# Fitting a nanobody to an ASCH domain

How do you grip a surface made of tryptophans, prolines and loops? Its greasy rings call for close packing, yet among them lie aspartates and backbone groups that are costly to bury without a polar partner. That is the problem posed by our target, an ASCH domain-containing protein from Micrococcales.

The target sequence: MRVITIRQPWAWAIIYSGKDVENRSRNIAGDYRGPVAIHAGLVGASPTDSAWLNAPLTDGPMRHADRLSVRGQIIGVVDLVGTHHWSDCLDGAFGCSPWALSDCWHIALANPRPIDPIPYKGALGLTTIADPVVLGRLRATL

The starting nanobody: DVQLQESGGGLVQAGGSLRLSCAASGSLSDALIVGWWRQAPGKEREFVARIEYDGTTTLADSVKGRFTISIDSAENTLALQMNRLKPEDTAVYYCFAIYVRTYWGQGTQVTVSS

Every structure and binding outcome here is a computer prediction rather than a measurement. Residues are numbered sequentially along each chain, not by an antibody scheme. Mutations are always in the binder, and each variant is built on and compared with the best design so far, the template.

## 1. Y99->R, V100->L and T102->V

We begin in CDR3. Y99 rests on target A55, and T102 grazes target S17. V100 packs against target W12 and L57, with its backbone hydrogen-bonded to S17.

Together, the mutations are predicted to be beneficial, and this variant becomes the template. The binder shifts, giving up contacts with target A51 and G95. R99 packs on target W52 and bonds to its backbone, while V102 meets target W99. L100 keeps the S17 bond and touches target P9, W52 and L57. Better nonpolar packing plausibly helps, though we cannot credit any one mutation.

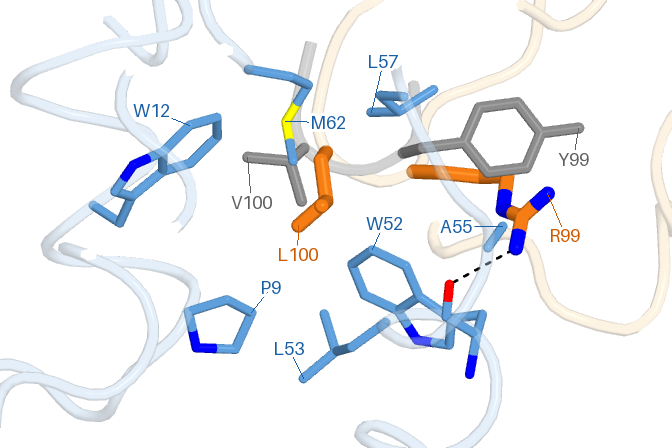
V100->L and Y99->R near target P9, W12, W52 and L57, with old side chains gray, new ones orange and target residues blue. Only one of the repeated predictions is pictured each time, with dashes for its possible hydrogen bonds; a bond that most other predictions lack is treated as absent in the text.

## 2. I98->N and L100->P

In CDR3, I98 lies against target P98 and W99, while L100 holds the nonpolar patch we just met.

Computed binding goes down, and no reliable pose emerges. Asparagine puts a polar amide against rings, and proline restricts a backbone that bonds to target S17. Either could be responsible.

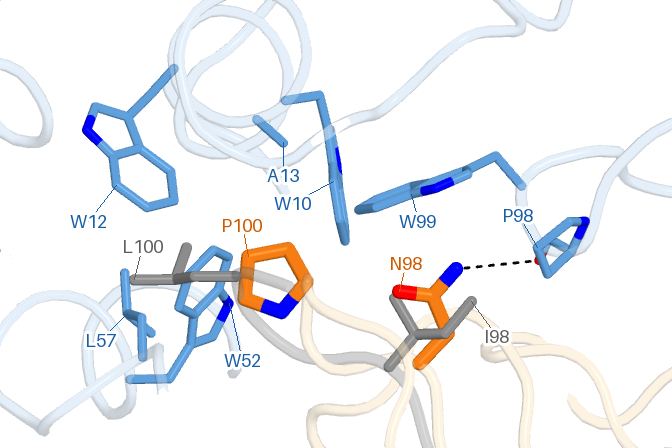
L100->P and I98->N near target W12, L57, P98 and W99.

## 3. R50->F, E52->N and R99->L

In CDR2, R50 packs on target F94 and bonds to the backbone of target A100. E52 touches target L101 and bonds to target S102. CDR3's R99 engages target W52.

This combination is expected to reduce affinity sharply, and its placement is uncertain. Neither phenylalanine nor leucine can supply arginine's side-chain hydrogen bonds, which may be the cost.

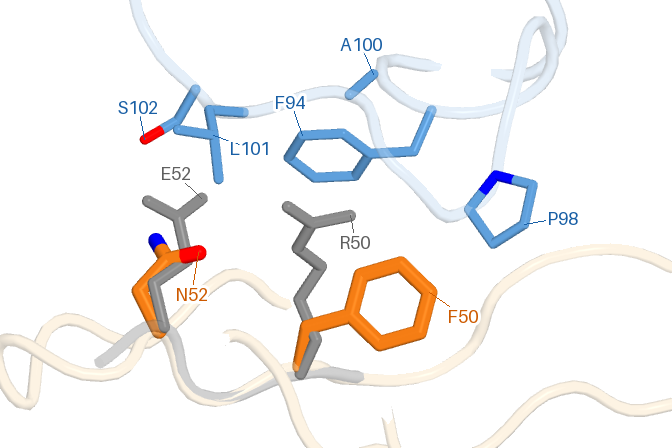
R50->F and E52->N, laid onto the template's pose, near target F94, A100, L101 and S102.

## 4. I33->F and R101->K

I33, in CDR1, packs on target L101. CDR3's R101 only brushes the target, around S17, D59 and W99.

The pair is predicted to be strongly deleterious, with no dependable pose. Lysine preserves the charge, so crowding by the phenylalanine ring is a reasonable, untested suspicion.

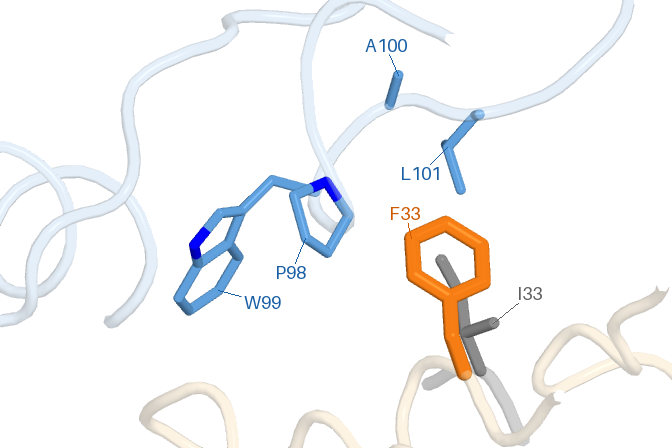
I33->F near target P98, W99, A100 and L101.

## 5. Y53->S, I98->D and Y103->R

Neither Y53 in CDR2 nor Y103 in CDR3 makes steady contact in this template. I98 sits on target P98 and W99.

Computed binding falls steeply, and the binder finds no convincing position. Burying a carboxylate against those rings would be expensive, although losing the tyrosines could also disturb the binder's loops.

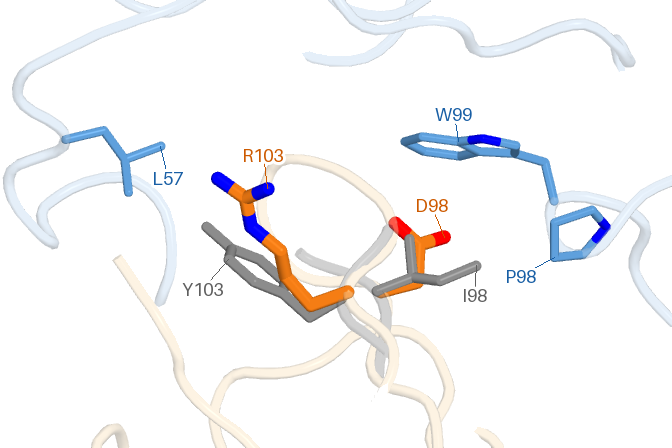
I98->D and Y103->R, laid onto the template's pose, near target L57, P98 and W99.

## 6. I98->R

Now we change position 98 alone, where isoleucine offers target P98 and W99 purely nonpolar contact.

The mutation is expected to enhance affinity greatly, giving us a new template. R98 still packs on target W99 and adds a hydrogen bond to the backbone of target P98. Arginine probably suits this spot because it can lie along an indole while donating to a carbonyl.

Elsewhere, framework W37 gains contact with target G95 and S97. There are apparent costs too: binder I33 and E52 loosen their hold on target L101, and binder E46 approaches the like-charged target D91.

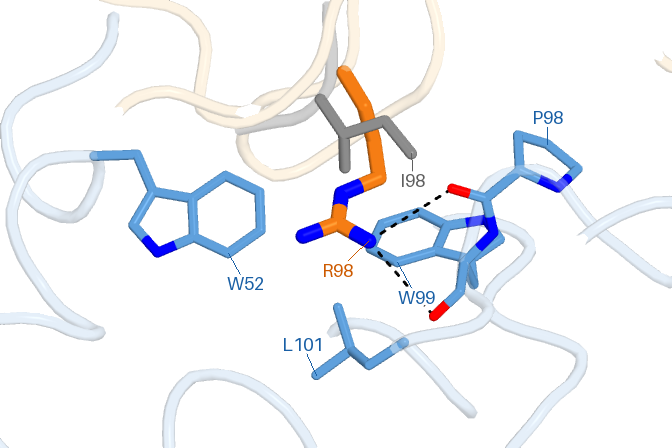
I98->R near target W52, P98, W99 and L101.

## 7. I33->V, R98->G and R99->K

I33 now only skims target P98, A100 and L101. R98 holds target P98 and W99, and R99 packs on target W52.

Here computed binding drops a long way, leaving no trustworthy pose. Glycine removes the side chain that just proved useful and makes the loop more flexible. That is the likeliest cause, though the other mutations may contribute.

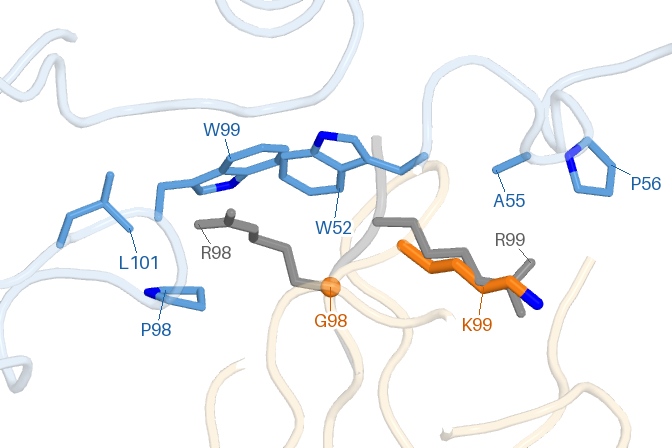
R99->K and R98->G, laid onto the template's pose, near target W52, P98 and W99.

## 8. F96->L, R99->F and L100->M

All three are in CDR3. F96 packs on target P98, and R99 on target W52. L100 nestles among target P9, W10, W12 and L57.

The prediction is strongly deleterious, with the complex poorly defined. Every replacement is hydrophobic, so greasiness alone seems insufficient here. Shape, or the charge at binder position 99, may matter too.

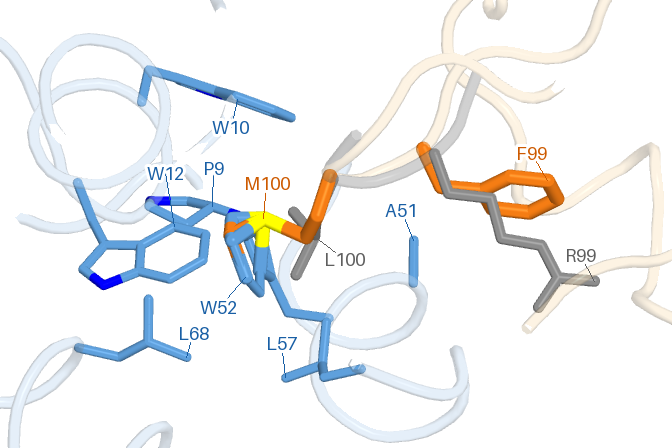
L100->M and R99->F near target P9, W10, W12, W52 and L57.

## 9. R98->H

We return to the arginine that bonds to the backbone of target P98 and lies on target W99.

Histidine is expected to reduce affinity substantially. Yet H98 makes the same kinds of contact, and framework W104 even gains contact with target P98. The contacts do not explain the loss; perhaps arginine's reach or dependable positive charge matters.

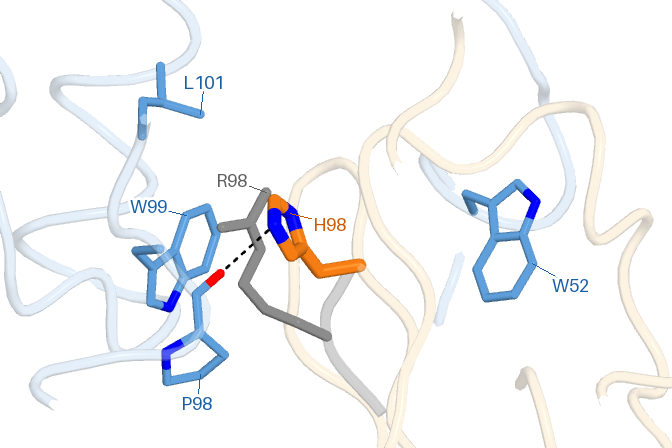
R98->H near target W52, P98, W99 and L101.

## 10. I33->R, L100->F and V102->G

CDR1's I33 lightly touches the stretch around target A100. In CDR3, L100 sits by target P9 and W12, and V102 covers target P98 and W99.

Computed binding goes far down, without a credible pose. Phenylalanine may be too bulky for leucine's niche, glycine gives up valine's packing, and arginine adds charge near nonpolar groups. We cannot separate these effects.

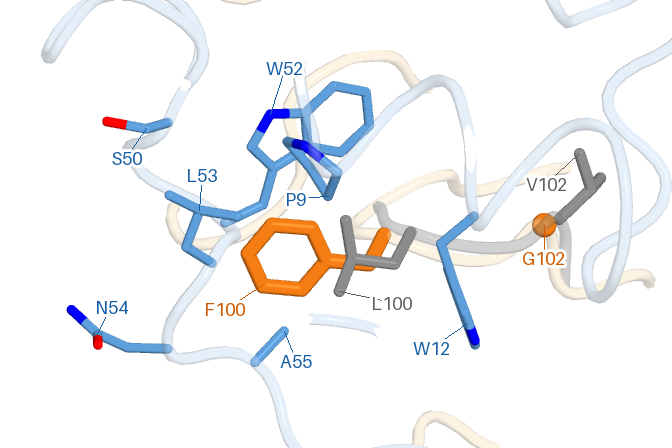
L100->F and V102->G, laid onto the template's pose, near target P9, W12 and W52.

## 11. L32->K and R98->Y

L32, in CDR1, leans on target W52, while R98 engages target P98 and W99.

These mutations are predicted to be highly deleterious, and the binder's position is unresolved. Tyrosine's rigid, neutral ring may be a poor substitute for arginine, while lysine brings charge to a nonpolar contact.

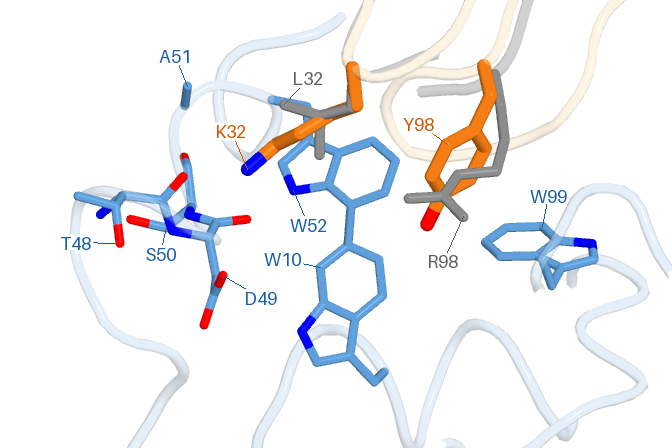
R98->Y and L32->K, laid onto the template's pose, near target W10, W52 and W99.

## 12. L32->Y and R101->A

Again we change L32, which packs on target W52, this time with CDR3's R101, which grazes target S17, D59 and W99.

Computed binding goes up, and both mutations enter the template. Y32 hydrogen-bonds to target D59, A101 just touches target S17 and W99, and framework W104 gains contact with target P98. Tyrosine's hydroxyl suits a carboxylate, and trimming a little-used arginine may make room, but neither change is tested alone.

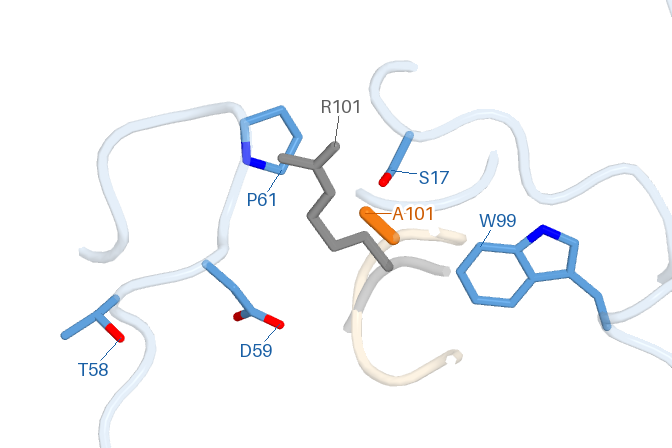
R101->A near target S17, D59 and W99.

## 13. F96->N

F96, at the base of CDR3, rests against target P98.

This single mutation is expected to reduce affinity severely, and no reliable pose remains. Aromatic rings pack well on proline, and a small amide probably cannot replace that surface. Phenylalanine may also support the binder's own loop.

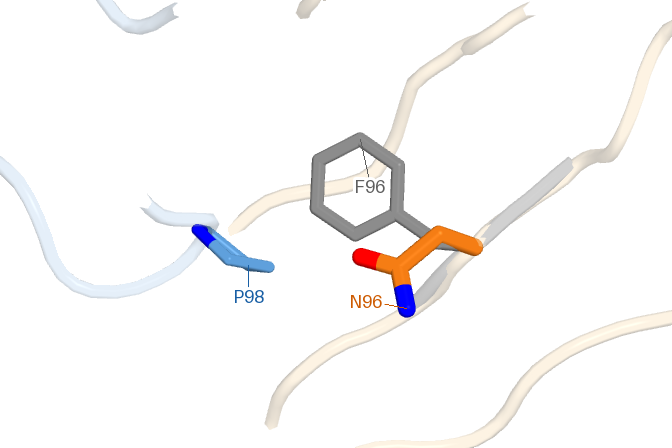
F96->N, laid onto the template's pose, near target P98.

## 14. Y53->W and A101->T

In this template, CDR2's Y53 packs on target W52, and CDR3's A101 brushes target S17 and W99.

Predicted affinity is much reduced. W53 still meets target W52, and T101 additionally grazes target W12. However, binder F47 loses contact with target A93, and binder Y103 with target D59. The extra bulk may unsettle the fit, though these contacts only partly explain so large a drop.

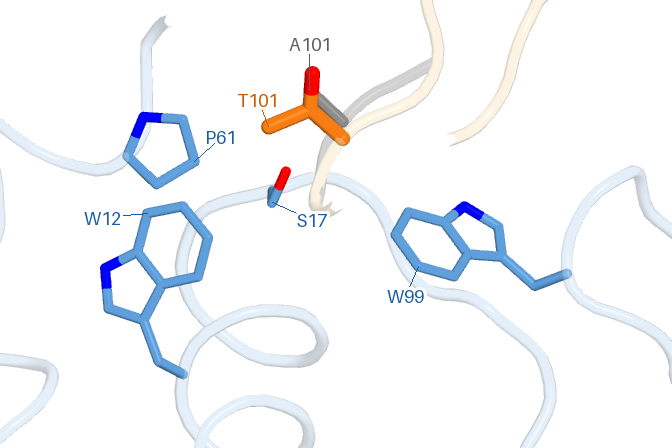
A101->T near target W12, S17, P61 and W99.

## 15. D30->R

This reverses a charge in CDR1. D30 touched target A51 and N54 at the start, but now has no steady partner.

The mutation is predicted to be neutral, and the template stands. R30 finds no lasting contact either, presumably because this position now lies outside the interface.

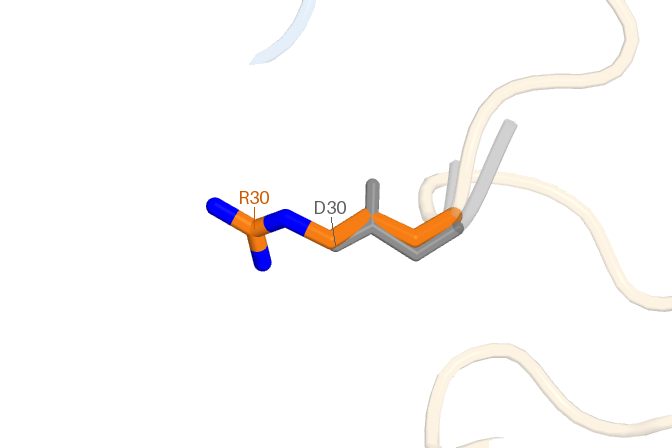
D30->R, with no target residue close enough to be drawn.

## 16. R98->H

We try histidine on the newer template, where R98 still bonds to the backbone of target P98 and packs on target W99.

Once again, it is predicted to be strongly deleterious. The binder adopts a different pose, with H98 keeping the bond and packing on both residues. Making that hydrogen bond does not appear sufficient to match arginine.

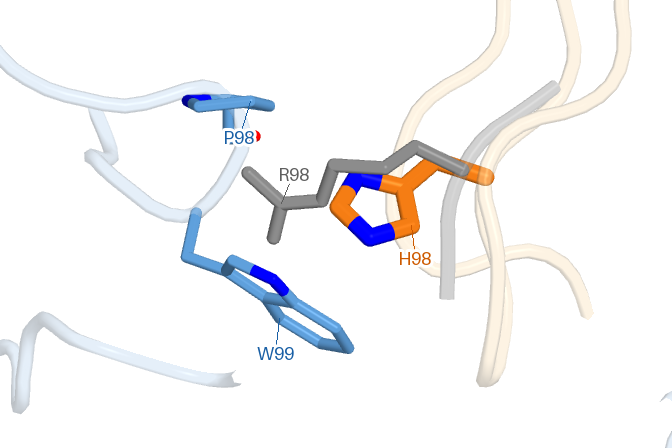
R98->H near target P98 and W99, with the old binder laid onto the new pose.

## 17. R99->K and L100->P

R99 now packs on target W52 and L57, bonds to the backbone of target P56, and forms a salt bridge with target D59. L100 touches target P9, W10 and L57, its backbone bonded to target S17.

Computed binding declines sharply, with no well-defined pose. Lysine retains the charge but lacks arginine's flat, multiply bonding head, and proline may distort the backbone. Either could account for the loss.

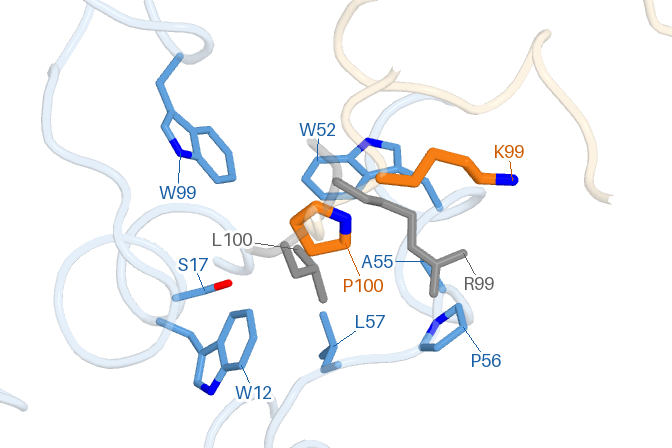
L100->P and R99->K near target S17, W52, P56 and L57.

## What this target wants

The best design is variant 12: DVQLQESGGGLVQAGGSLRLSCAASGSLSDAYIVGWWRQAPGKEREFVARIEYDGTTTLADSVKGRFTISIDSAENTLALQMNRLKPEDTAVYYCFARRLAVYWGQGTQVTVSS

It carries L32->Y, I98->R, Y99->R, V100->L, R101->A and T102->V. Its modelled interface is well defined, and its predicted binding far exceeds that of the starting nanobody.

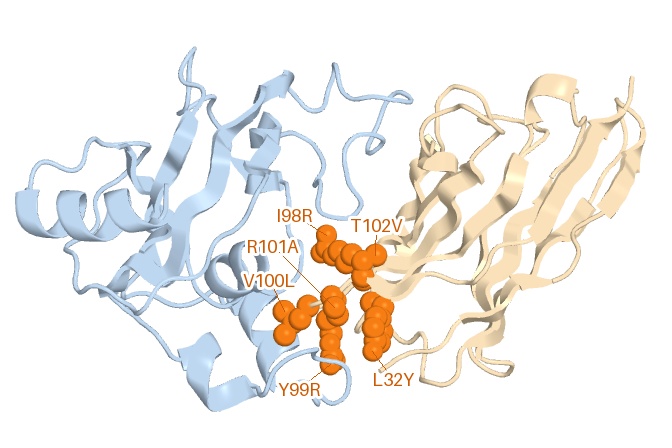
The final complex, with the target pale blue, the binder pale orange and side chains that differ from the start as orange spheres.

The predictions favor a CDR3 that combines packing with well-placed polar bonds. The clearest evidence supports arginine at binder position 98 and phenylalanine at 96, against the target's P98 and W99 loop. Evidence from combined mutations favors arginine at 99 between target W52 and D59, leucine at 100 against the P9, W10 and L57 patch, and valine at 102 on target P98 and W99. It also favors tyrosine at 32, bonding to target D59, together with a small residue at 101.

Around this core, binder W37, F47, R50 and T58 cover the target's D91 to A100 loop, Y53 meets target W52, and Y103 meets target D59. Binder position 30 appears tolerant.

The predictions argue against histidine at 98 and asparagine at 96. More tentatively, they discourage proline at 100, glycine within CDR3, and trading the interface arginines for purely hydrophobic side chains.